Nanobody substitutions at the surface of a lipocalin-like protein

The target is a lipocalin-like domain-containing protein from Bacteroidota, possibly one domain of a longer chain. The site is a patch of strands and adjoining loops, and the binder is a 122-residue nanobody. The complexes are modeled, and every binding outcome is predicted from them rather than measured.

Target sequence: MKRNALLGVMLVVVTSCTQTSKQNAQGDGQYETENNKNLLIGSWVEPNPINKNEVQGVTISNDGTAKSINMATLVYKKWWKEDGKLILVAESIGNGSSSLDTTKYEIIKLTDKELELKDRALTISYKKQ

Starting nanobody: QVQLVESGGGSVQPGESLRLSCQASGRPILYYSMAWYRQAPGKQRELVARISFFGGTNYGDSAWGRFTISRDNTRNTVYLQMTSLNVEDTAVYYCNGVFYARSPSSDDGDYWGRGTQVTVSS

Predicted structure:
């Protein structure tokens, strides 16, 4: 019986809404959101967890795209923010198969030099390149 | 170096259920896409179920709707819950792990367990 198990990868049509907020409309939350978005843009690297001599990571671009750094089996595609979380879409390749995965990361730390992401038990500590 | 040890196999009758476990040691499976394969006598090894680094799942044709793969990263264990077993499910079941983030120039090997036998017979 031939049946492919299809992950419900919700390819969410990203509504790329660049919303312009007027400052006199009391955009304190908007200012924090804009500042966090600006800080996210860039290339973020960590040591490879099994080959410490190599780095790996992700480039986050202003146009909503994401790109892998030194990874052939995890291929980032795009990113956005949702409810204060960093959303990343990637193709995961391995075990004779592939899947398109969407992950919601809590942002534990974000500075001009450091980004710490959490998804359940996984914590990833990036440094800006 | 990752070592994978499967358990939970055995003999059951058609219609019954089994849960296989794959205990990993050496490195956290957190960094791995994990899979169950099986090989029946005289047949090629085939993918049964895969769970990616992010938790997304894929199922082979033979497993769809009947088997469920899951992972517990804190116990460093991957599971295969098998239900509605039939004689065609008789095989050695193997756990497989692949590093989620191989570099483009790497040819790091996959990790395989020794397998656990599942026999379905009346």
């Amino acid at each position: 019986m031939k049946r492919n198990a299809l992950l419900g990868v919700m390819l969410v049509v990203v509504t790329s809404c660049t919303q312009t907020s007027k400052q006199n409309a009391q955009g304190d939350g908007q200012y924090e959101t804009e500042n966090n978005k600006n800080l996210l843009i860039g290339s973020w690297v960590e040591p490879n967890p099994i080959n410490k001599n190599e780095v790996q990571g992700v480039t986050i671009s202003n146009d909503g795209t994401a790109k892998s750094i030194n990874m052939a089996t995890l291929v980032y595609k795009k990113w956005w923010k949702e409810d204060g979380k960093l959303i990343l879409v990637a193709e995961s390749i391995g075990n004779g198969s592939s899947s398109l995965d969407t992950t919601k990361y809590e942002i534990i730390k974000l500075t001009d030099k450091e980004l710490e992401l959490k998804d359940r038990a996984l914590t990833i500590s990036y440094k800006k390149q | 170096q990752v070592q994978l040890v499967e358990s939970g196999g055995g003999s059951v009758q058609p219609g019954e259920s089994l849960r296989l476990s794959c205990q990993a040691s050496g490195r956290p499976i957190l960094y791995y896409s994990m899979a169950w394969y099986r090989q029946a006598p005289g047949k090629q090894r085939e993918l049964v179920a895969r769970i990616s680094f992010f938790g997304g799942t894929n199922y082979g044709d033979s497993a769809w709707g009947r088997f469920t793969i899951s992972r517990d990263n804190t116990r460093n264990t991957v599971y295969l819950q098998m239900t509605s077993l039939n004689v065609e499910d008789t095989a050695v079941y193997y756990c497989n792990g692949v590093f989620y983030a191989r570099s483009p120039s790497s040819d790091d090997g996959d990790y395989w367990g020794r397998g656990t036998q599942v026999t379905v017979s009346s």

Numbering is sequential along each chain, with no antibody scheme. Initially, the binder's CDR1 touches target Pro49, Ile50 and Leu122, CDR2 lies against the strands bearing target Ser92 to Thr103, and CDR3 follows target Asn70 to Leu74. All three reach target Asn95. Each round modifies the template, meaning the best design so far, and is compared with it.

Round 1 makes p.Pro104Ala in CDR3, which is predicted to bind more weakly. The proline rests against target Asn70 and Ala72, whereas alanine only grazes Ala72, and binder Arg102 stops packing against target Thr73. The ring probably supplies both contact surface and loop rigidity. Proline stays.

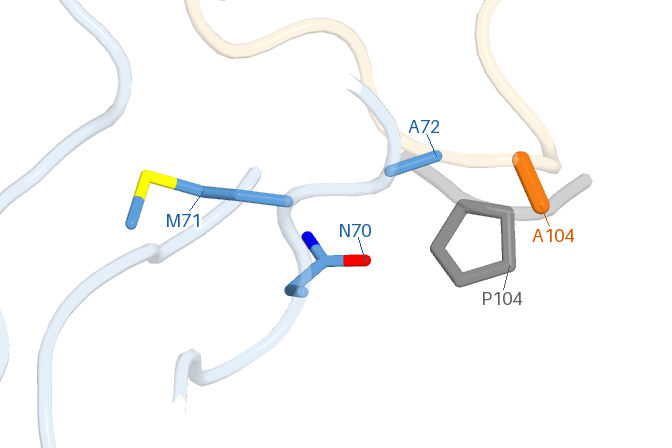
The p.Pro104Ala substitution beside target Asn70, Met71 and Ala72, with the old side chain gray, the new one orange and target residues blue. Here and below, any dashes link polar atoms that lie close in one sampled model; the discussion ignores those that don't recur across predictions.

Round 2 combines p.Leu30Arg/p.Tyr31Phe/p.Val98Leu/p.Tyr100Leu and scores far below the template. No reliable complex emerges. The original residues touch target Leu122, Pro49, Asn95 and Leu74, respectively, and binder Tyr100 also hydrogen-bonds to target Gln56, which a leucine side chain cannot do. The loss cannot be assigned to one substitution, and none is kept.

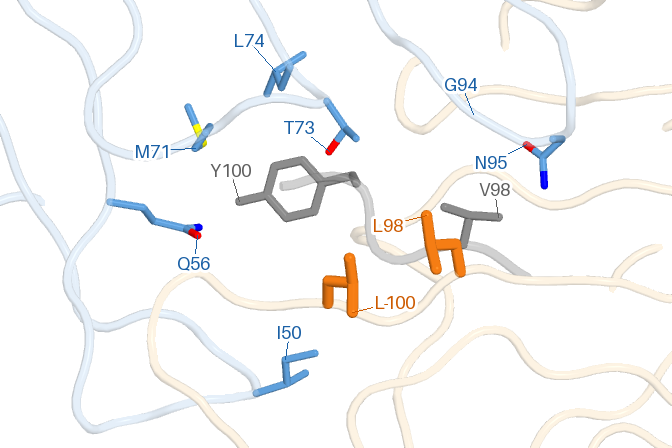
The p.Tyr100Leu/p.Val98Leu substitutions, overlaid on the earlier pose, near target Gln56, Leu74 and Asn95.

Round 3 introduces p.Gly56Val in CDR2, and predicted affinity is higher. Glycine hardly reaches target Asp101, while valine packs against both that residue and target Ser99. A compact branched side chain appears to fill unused space over the strand. This variant becomes the template.

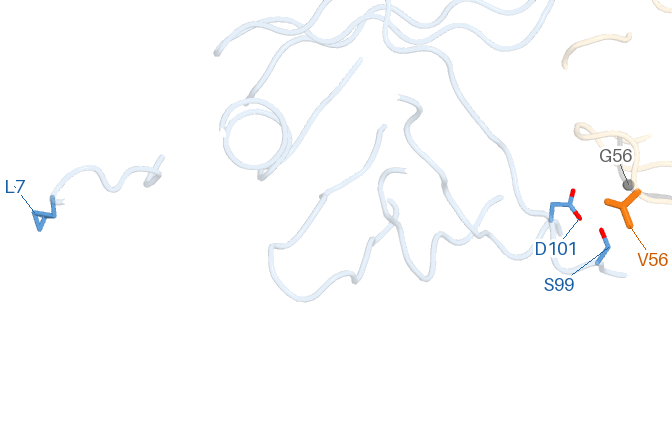
The p.Gly56Val substitution beside target Ser99 and Asp101.

Round 4 tests p.Leu30Phe/p.Val56Leu/p.Asn96Leu/p.Pro104Thr, which is expected to be a much weaker binder. Its placement on the target is uncertain. Leucine cannot reproduce the side-chain hydrogen bond from binder Asn96 to target Asn95, and the proline covering target Asn70 to Ala72 is gone, but the larger residues at binder positions 30 and 56 could also contribute. The template stands.

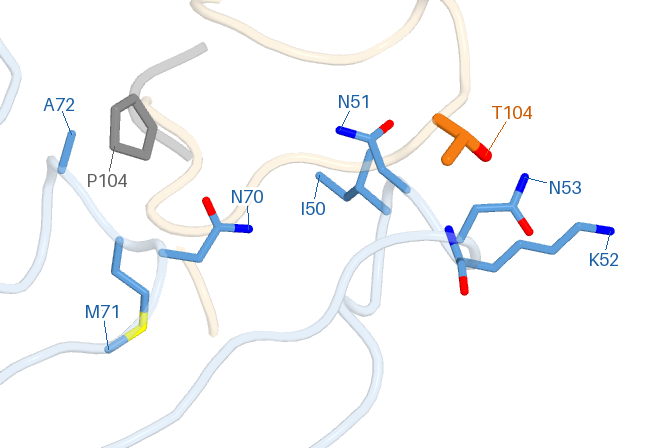
The p.Pro104Thr substitution, placed on the earlier pose, near target Asn70, Met71 and Ala72.

Round 5 makes p.Phe54Arg in CDR2, and the result is superior by the score. Phenylalanine packs against target Leu74, Asp101 and Thr103. Arginine retains the latter two contacts, hydrogen-bonds to Thr103 and forms a salt bridge with target Asp119. Meanwhile, binder Phe53 trades target Leu122 for Leu74. A long side chain with a polar tip seems to suit this partly acidic patch, despite the like charge of target Arg120 nearby. Arg54 is carried forward.

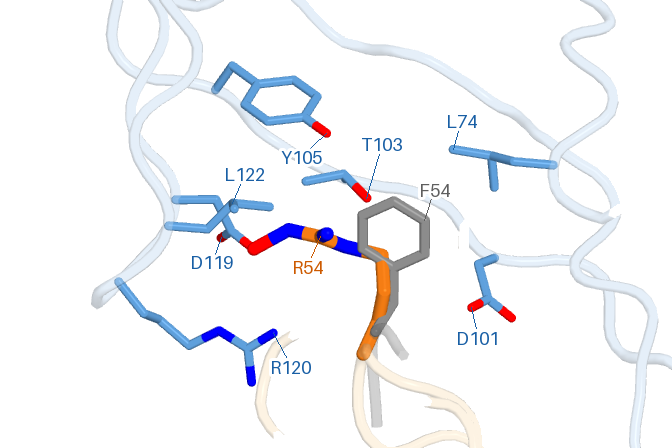
The p.Phe54Arg substitution among target Asp101, Thr103, Asp119 and Arg120.

Round 6 brings together p.Ser33Thr/p.Phe53Tyr/p.Arg54Asn/p.Tyr100Arg, and predicted affinity is much lower. Binder Tyr53 adds a hydrogen bond to target Tyr105, but the shorter Asn54 keeps only the bond to target Thr103. Binder Thr33 loses the serine's bonds to target Ser92 and Asn95, and Arg100 gives up the tyrosine's hold on target Gln56, Thr73 and Leu74. Binder Ala35 and Arg50 also lose contact with target Asn95. These losses plausibly outweigh the new bond, and the set is discarded.

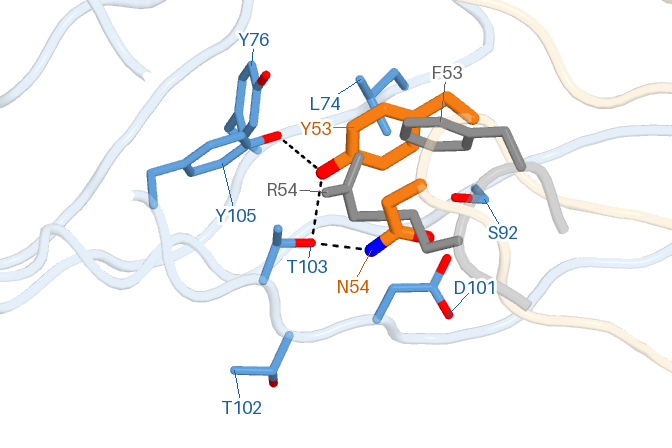
The p.Arg54Asn/p.Phe53Tyr substitutions near target Leu74, Thr103 and Tyr105.

Round 7 introduces p.Arg50Tyr in CDR2, which is predicted to bind far more weakly. The arginine hydrogen-bonds to the backbone of target Ser92 and Gly94 and to the side chains of target Ser92, Asn95 and Ser99. With tyrosine, the model finds no dependable pose. A rigid ring with one hydroxyl probably cannot replace a flexible side chain that donates several bonds at once. Arg50 remains.

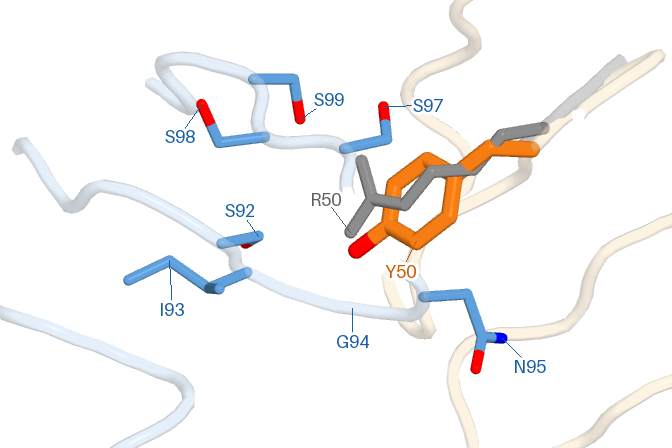
The p.Arg50Tyr substitution beside target Ser92, Gly94, Asn95 and Ser99.

Round 8 applies p.Arg27Leu/p.Ser33Gly/p.Arg54Asn/p.Phe99Ala and is far inferior by the score. Binder Leu27 touches target Pro49 in place of Ile50, Gly33 makes no lasting contact, and Ala99 keeps target Ile50 but loses Pro49. Binder Asn54 bonds to target Thr103 and Arg120 but lacks the salt bridge. Binder Arg50 and Asn58 also lose their contacts with target Ser98. The cost may be spread across several positions, and nothing is retained.

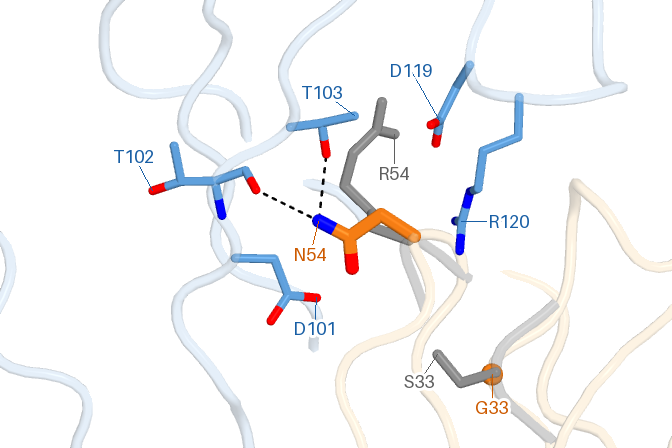
The p.Arg54Asn/p.Ser33Gly substitutions, with the old binder laid onto the new pose and target Asp101, Thr103, Asp119 and Arg120 drawn.

Round 9 tries p.Ser33Thr/p.Ala35Asn/p.Phe99Val/p.Pro104Val, giving much lower predicted affinity. The binder cannot be placed with confidence. Its Ser33 and Ala35 both meet target Asn95, so enlarging them may crowd that residue. The valines also replace rings that cover target Pro49 and Ile50 and target Asn70 to Ala72. These effects cannot be separated, and the template is unchanged.

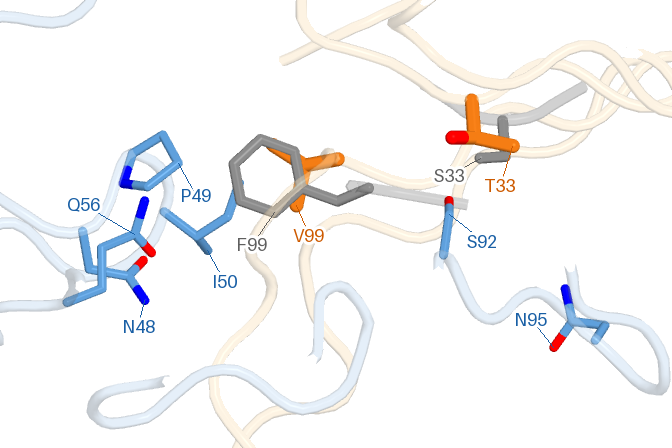
The p.Phe99Val/p.Ser33Thr substitutions near target Pro49, Ile50, Ser92 and Asn95.

Round 10 makes p.Tyr100His in CDR3, and the variant is expected to be a far weaker binder. Histidine still packs against target Leu74, touches Met71 and bonds to Thr73 through its side chain, but the bond to target Gln56 and the backbone bond to Thr73 disappear. Across the interface, binder Arg54 loses its packing against target Asp119, and Asn58 its bond to target Ser98. The larger tyrosine may help seat the whole binder, and it stays.

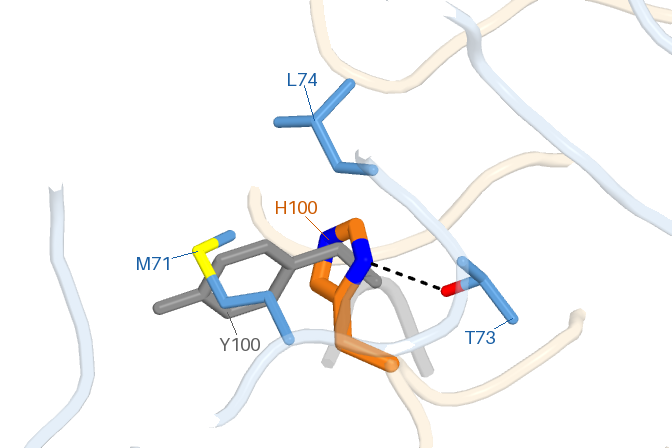
The p.Tyr100His substitution near target Met71, Thr73 and Leu74, with the old binder laid onto the new pose.

Round 11 combines p.Ser52Thr/p.Arg54Tyr/p.Phe99Ser/p.Ala101Thr and is predicted to bind more tightly. In CDR2, Thr52 keeps the hydrogen bond to target Asp101 and adds packing there. Binder Tyr54 gives up the salt bridge but lies against target Thr103 and Asp119, bonds to the backbone of target Lys104, and uses its own backbone to bond to target Arg120.

In CDR3, Ser99 keeps the backbone bond to target Thr73 while releasing Pro49 and Ile50. Binder Thr101 moves from target Met71 and Thr73 to Asn48, Pro49 and Gln56, and binder Tyr31 and Tyr32 pick up contacts on the Pro49 and Ile50 loop. Some contacts with target Ser98 and Ser99 are lost. The smaller residue at binder position 99 may make room for its neighbors, but no single substitution can be credited. All four enter the template.

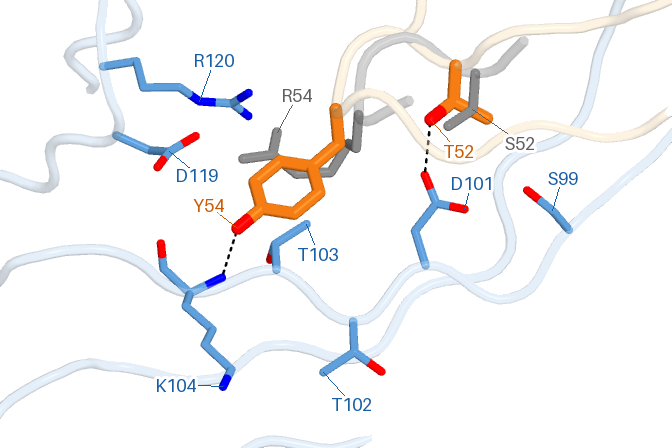
The p.Arg54Tyr/p.Ser52Thr substitutions beside target Asp101, Thr103, Lys104, Asp119 and Arg120.

Round 12 tests p.Ser33Thr alone in CDR1, and it scores below the template. The serine's backbone hydrogen-bonds to target Asn95, whereas threonine only brushes that residue and target Ser92. The extra methyl group may displace the backbone in a tight space, which could also have contributed in rounds 6 and 9. Serine is retained.

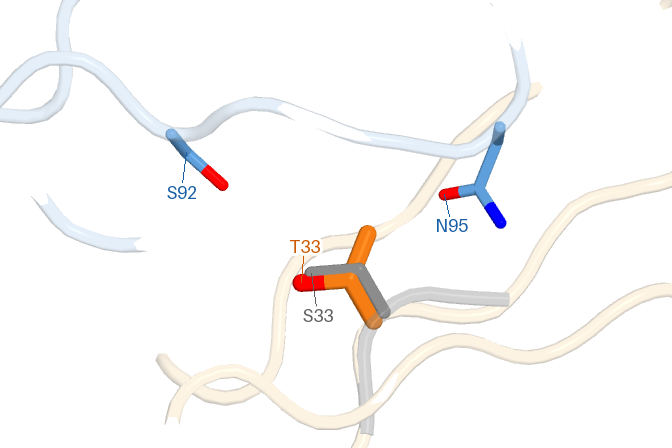
The p.Ser33Thr substitution beside target Ser92 and Asn95.

Round 13 introduces p.Arg27Trp/p.Met34Leu/p.Ala35Asn/p.Thr101Asn, and predicted affinity is far lower. No convincing complex forms in the model. In the template, binder Arg27 touches target Ile50, Met34 scarcely reaches target Asn95, Ala35 packs against it, and Thr101 rests on target Pro49 and Gln56. Crowding at Asn95 is again possible but unproven. The set is dropped.

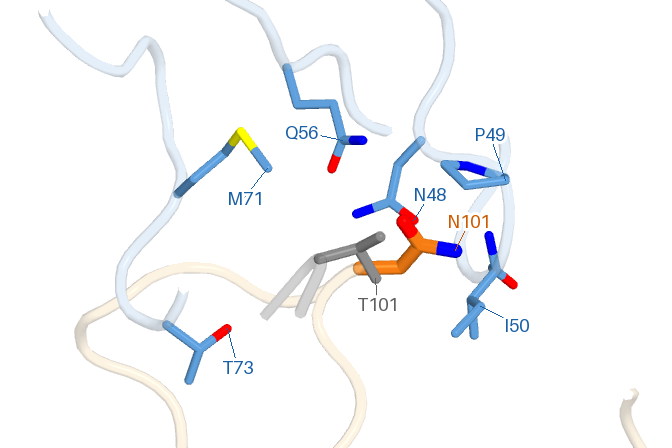
The p.Thr101Asn substitution, overlaid on the earlier pose, near target Asn48, Pro49 and Gln56.

Round 14 applies p.Tyr32Ile/p.Arg50Tyr/p.Ser99Trp/p.Pro104Tyr, which scores far below the template. Again there is no trustworthy pose. Replacing the hydrogen-bonding Arg50 of the binder had this effect alone in round 7 and may suffice here. Removing the ring that touches target Ile50 and adding two bulky residues to CDR3 have unknown effects. None is adopted.

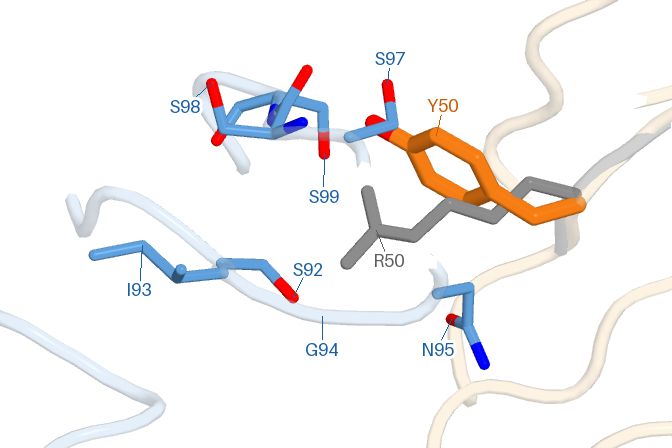
The p.Arg50Tyr substitution, placed on the earlier pose, among target Ser92, Gly94, Asn95 and Ser99.

Round 15 makes p.Ser103Gly in CDR3, which is predicted to bind much more weakly. Serine packs against target Asn70, and glycine barely reaches it. Elsewhere, binder Tyr31 loses target Ile50, and Tyr54 exchanges target Lys104 and Asp119 for Asp101, while binder Arg50 gains target Gly94. The small local change hardly explains so large a drop, though added loop flexibility might shift the pose. Ser103 stays.

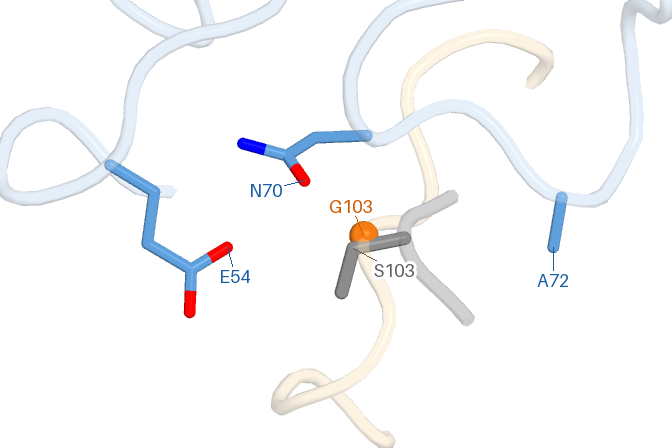
The p.Ser103Gly substitution near target Glu54, Asn70 and Ala72.

Round 16 tries p.Arg27Asp/p.Tyr54Phe/p.Asn58Asp/p.Ser99Tyr, and the variant is far inferior by the score. Binder Asp27 loses target Ile50. Lacking a hydroxyl, Phe54 packs on target Leu74, Asp101 and Thr103 without the bonds to Lys104 and Arg120. Binder Asp58 gains a bond to target Ser97, and Thr101 gains packing on target Met71 and Leu74. Binder Tyr99 covers target Pro49 and Ile50 as Tyr31 and Tyr32 lose them, suggesting competition for that surface. The template is kept.

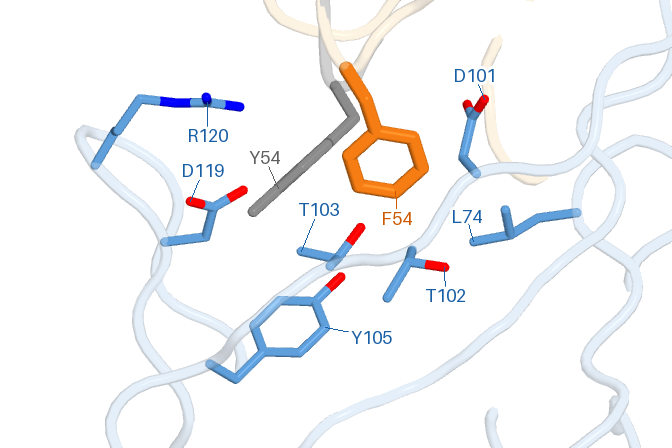
The p.Tyr54Phe substitution near target Leu74, Thr103, Asp119 and Arg120.

The best design is the round 11 variant, carrying p.Ser52Thr/p.Phe54Tyr/p.Gly56Val/p.Phe99Ser/p.Ala101Thr relative to the start. It is predicted to bind far more tightly than the starting nanobody, and its interface is modeled with confidence.

Final nanobody: QVQLVESGGGSVQPGESLRLSCQASGRPILYYSMAWYRQAPGKQRELVARITFYGVTNYGDSAWGRFTISRDNTRNTVYLQMTSLNVEDTAVYYCNGVSYTRSPSSDDGDYWGRGTQVTVSS

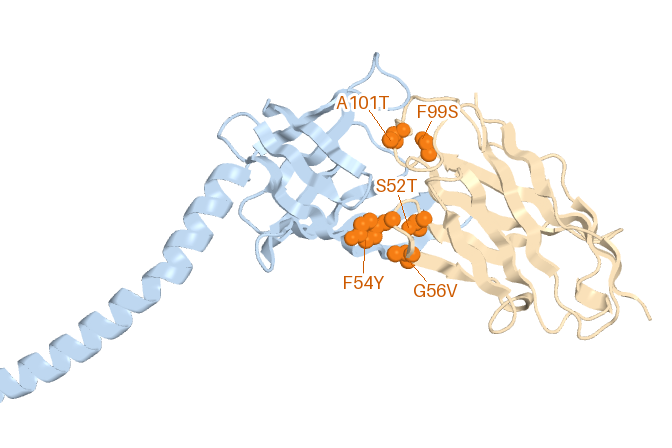
The whole final complex, with the target pale blue, the binder pale orange and side chains that differ from the start as orange spheres.

The predictions favor a close polar fit around target Asn95, with binder Arg50 donating several hydrogen bonds and Ser33 staying small and unbranched. Binder Ala35, Tyr37, Asn96 and Val98 complete that enclosure, though none is tested alone. Along the target strands, they favor valine over glycine at binder position 56 and a long, polar-tipped residue at 54, either arginine or, in combination with Thr52, Ser99 and Thr101, tyrosine. That combination also has the binder's CDR1 tyrosines covering target Pro49 and Ile50.

Against target Asn70 to Leu74, the predictions favor binder Tyr100, Ser103 and Pro104, which supply a large ring, close packing and probably a steady loop for the backbone hydrogen bonds. They disfavor tyrosine at binder position 50, threonine at 33, histidine at 100, and trimming 103 to glycine or 104 to alanine.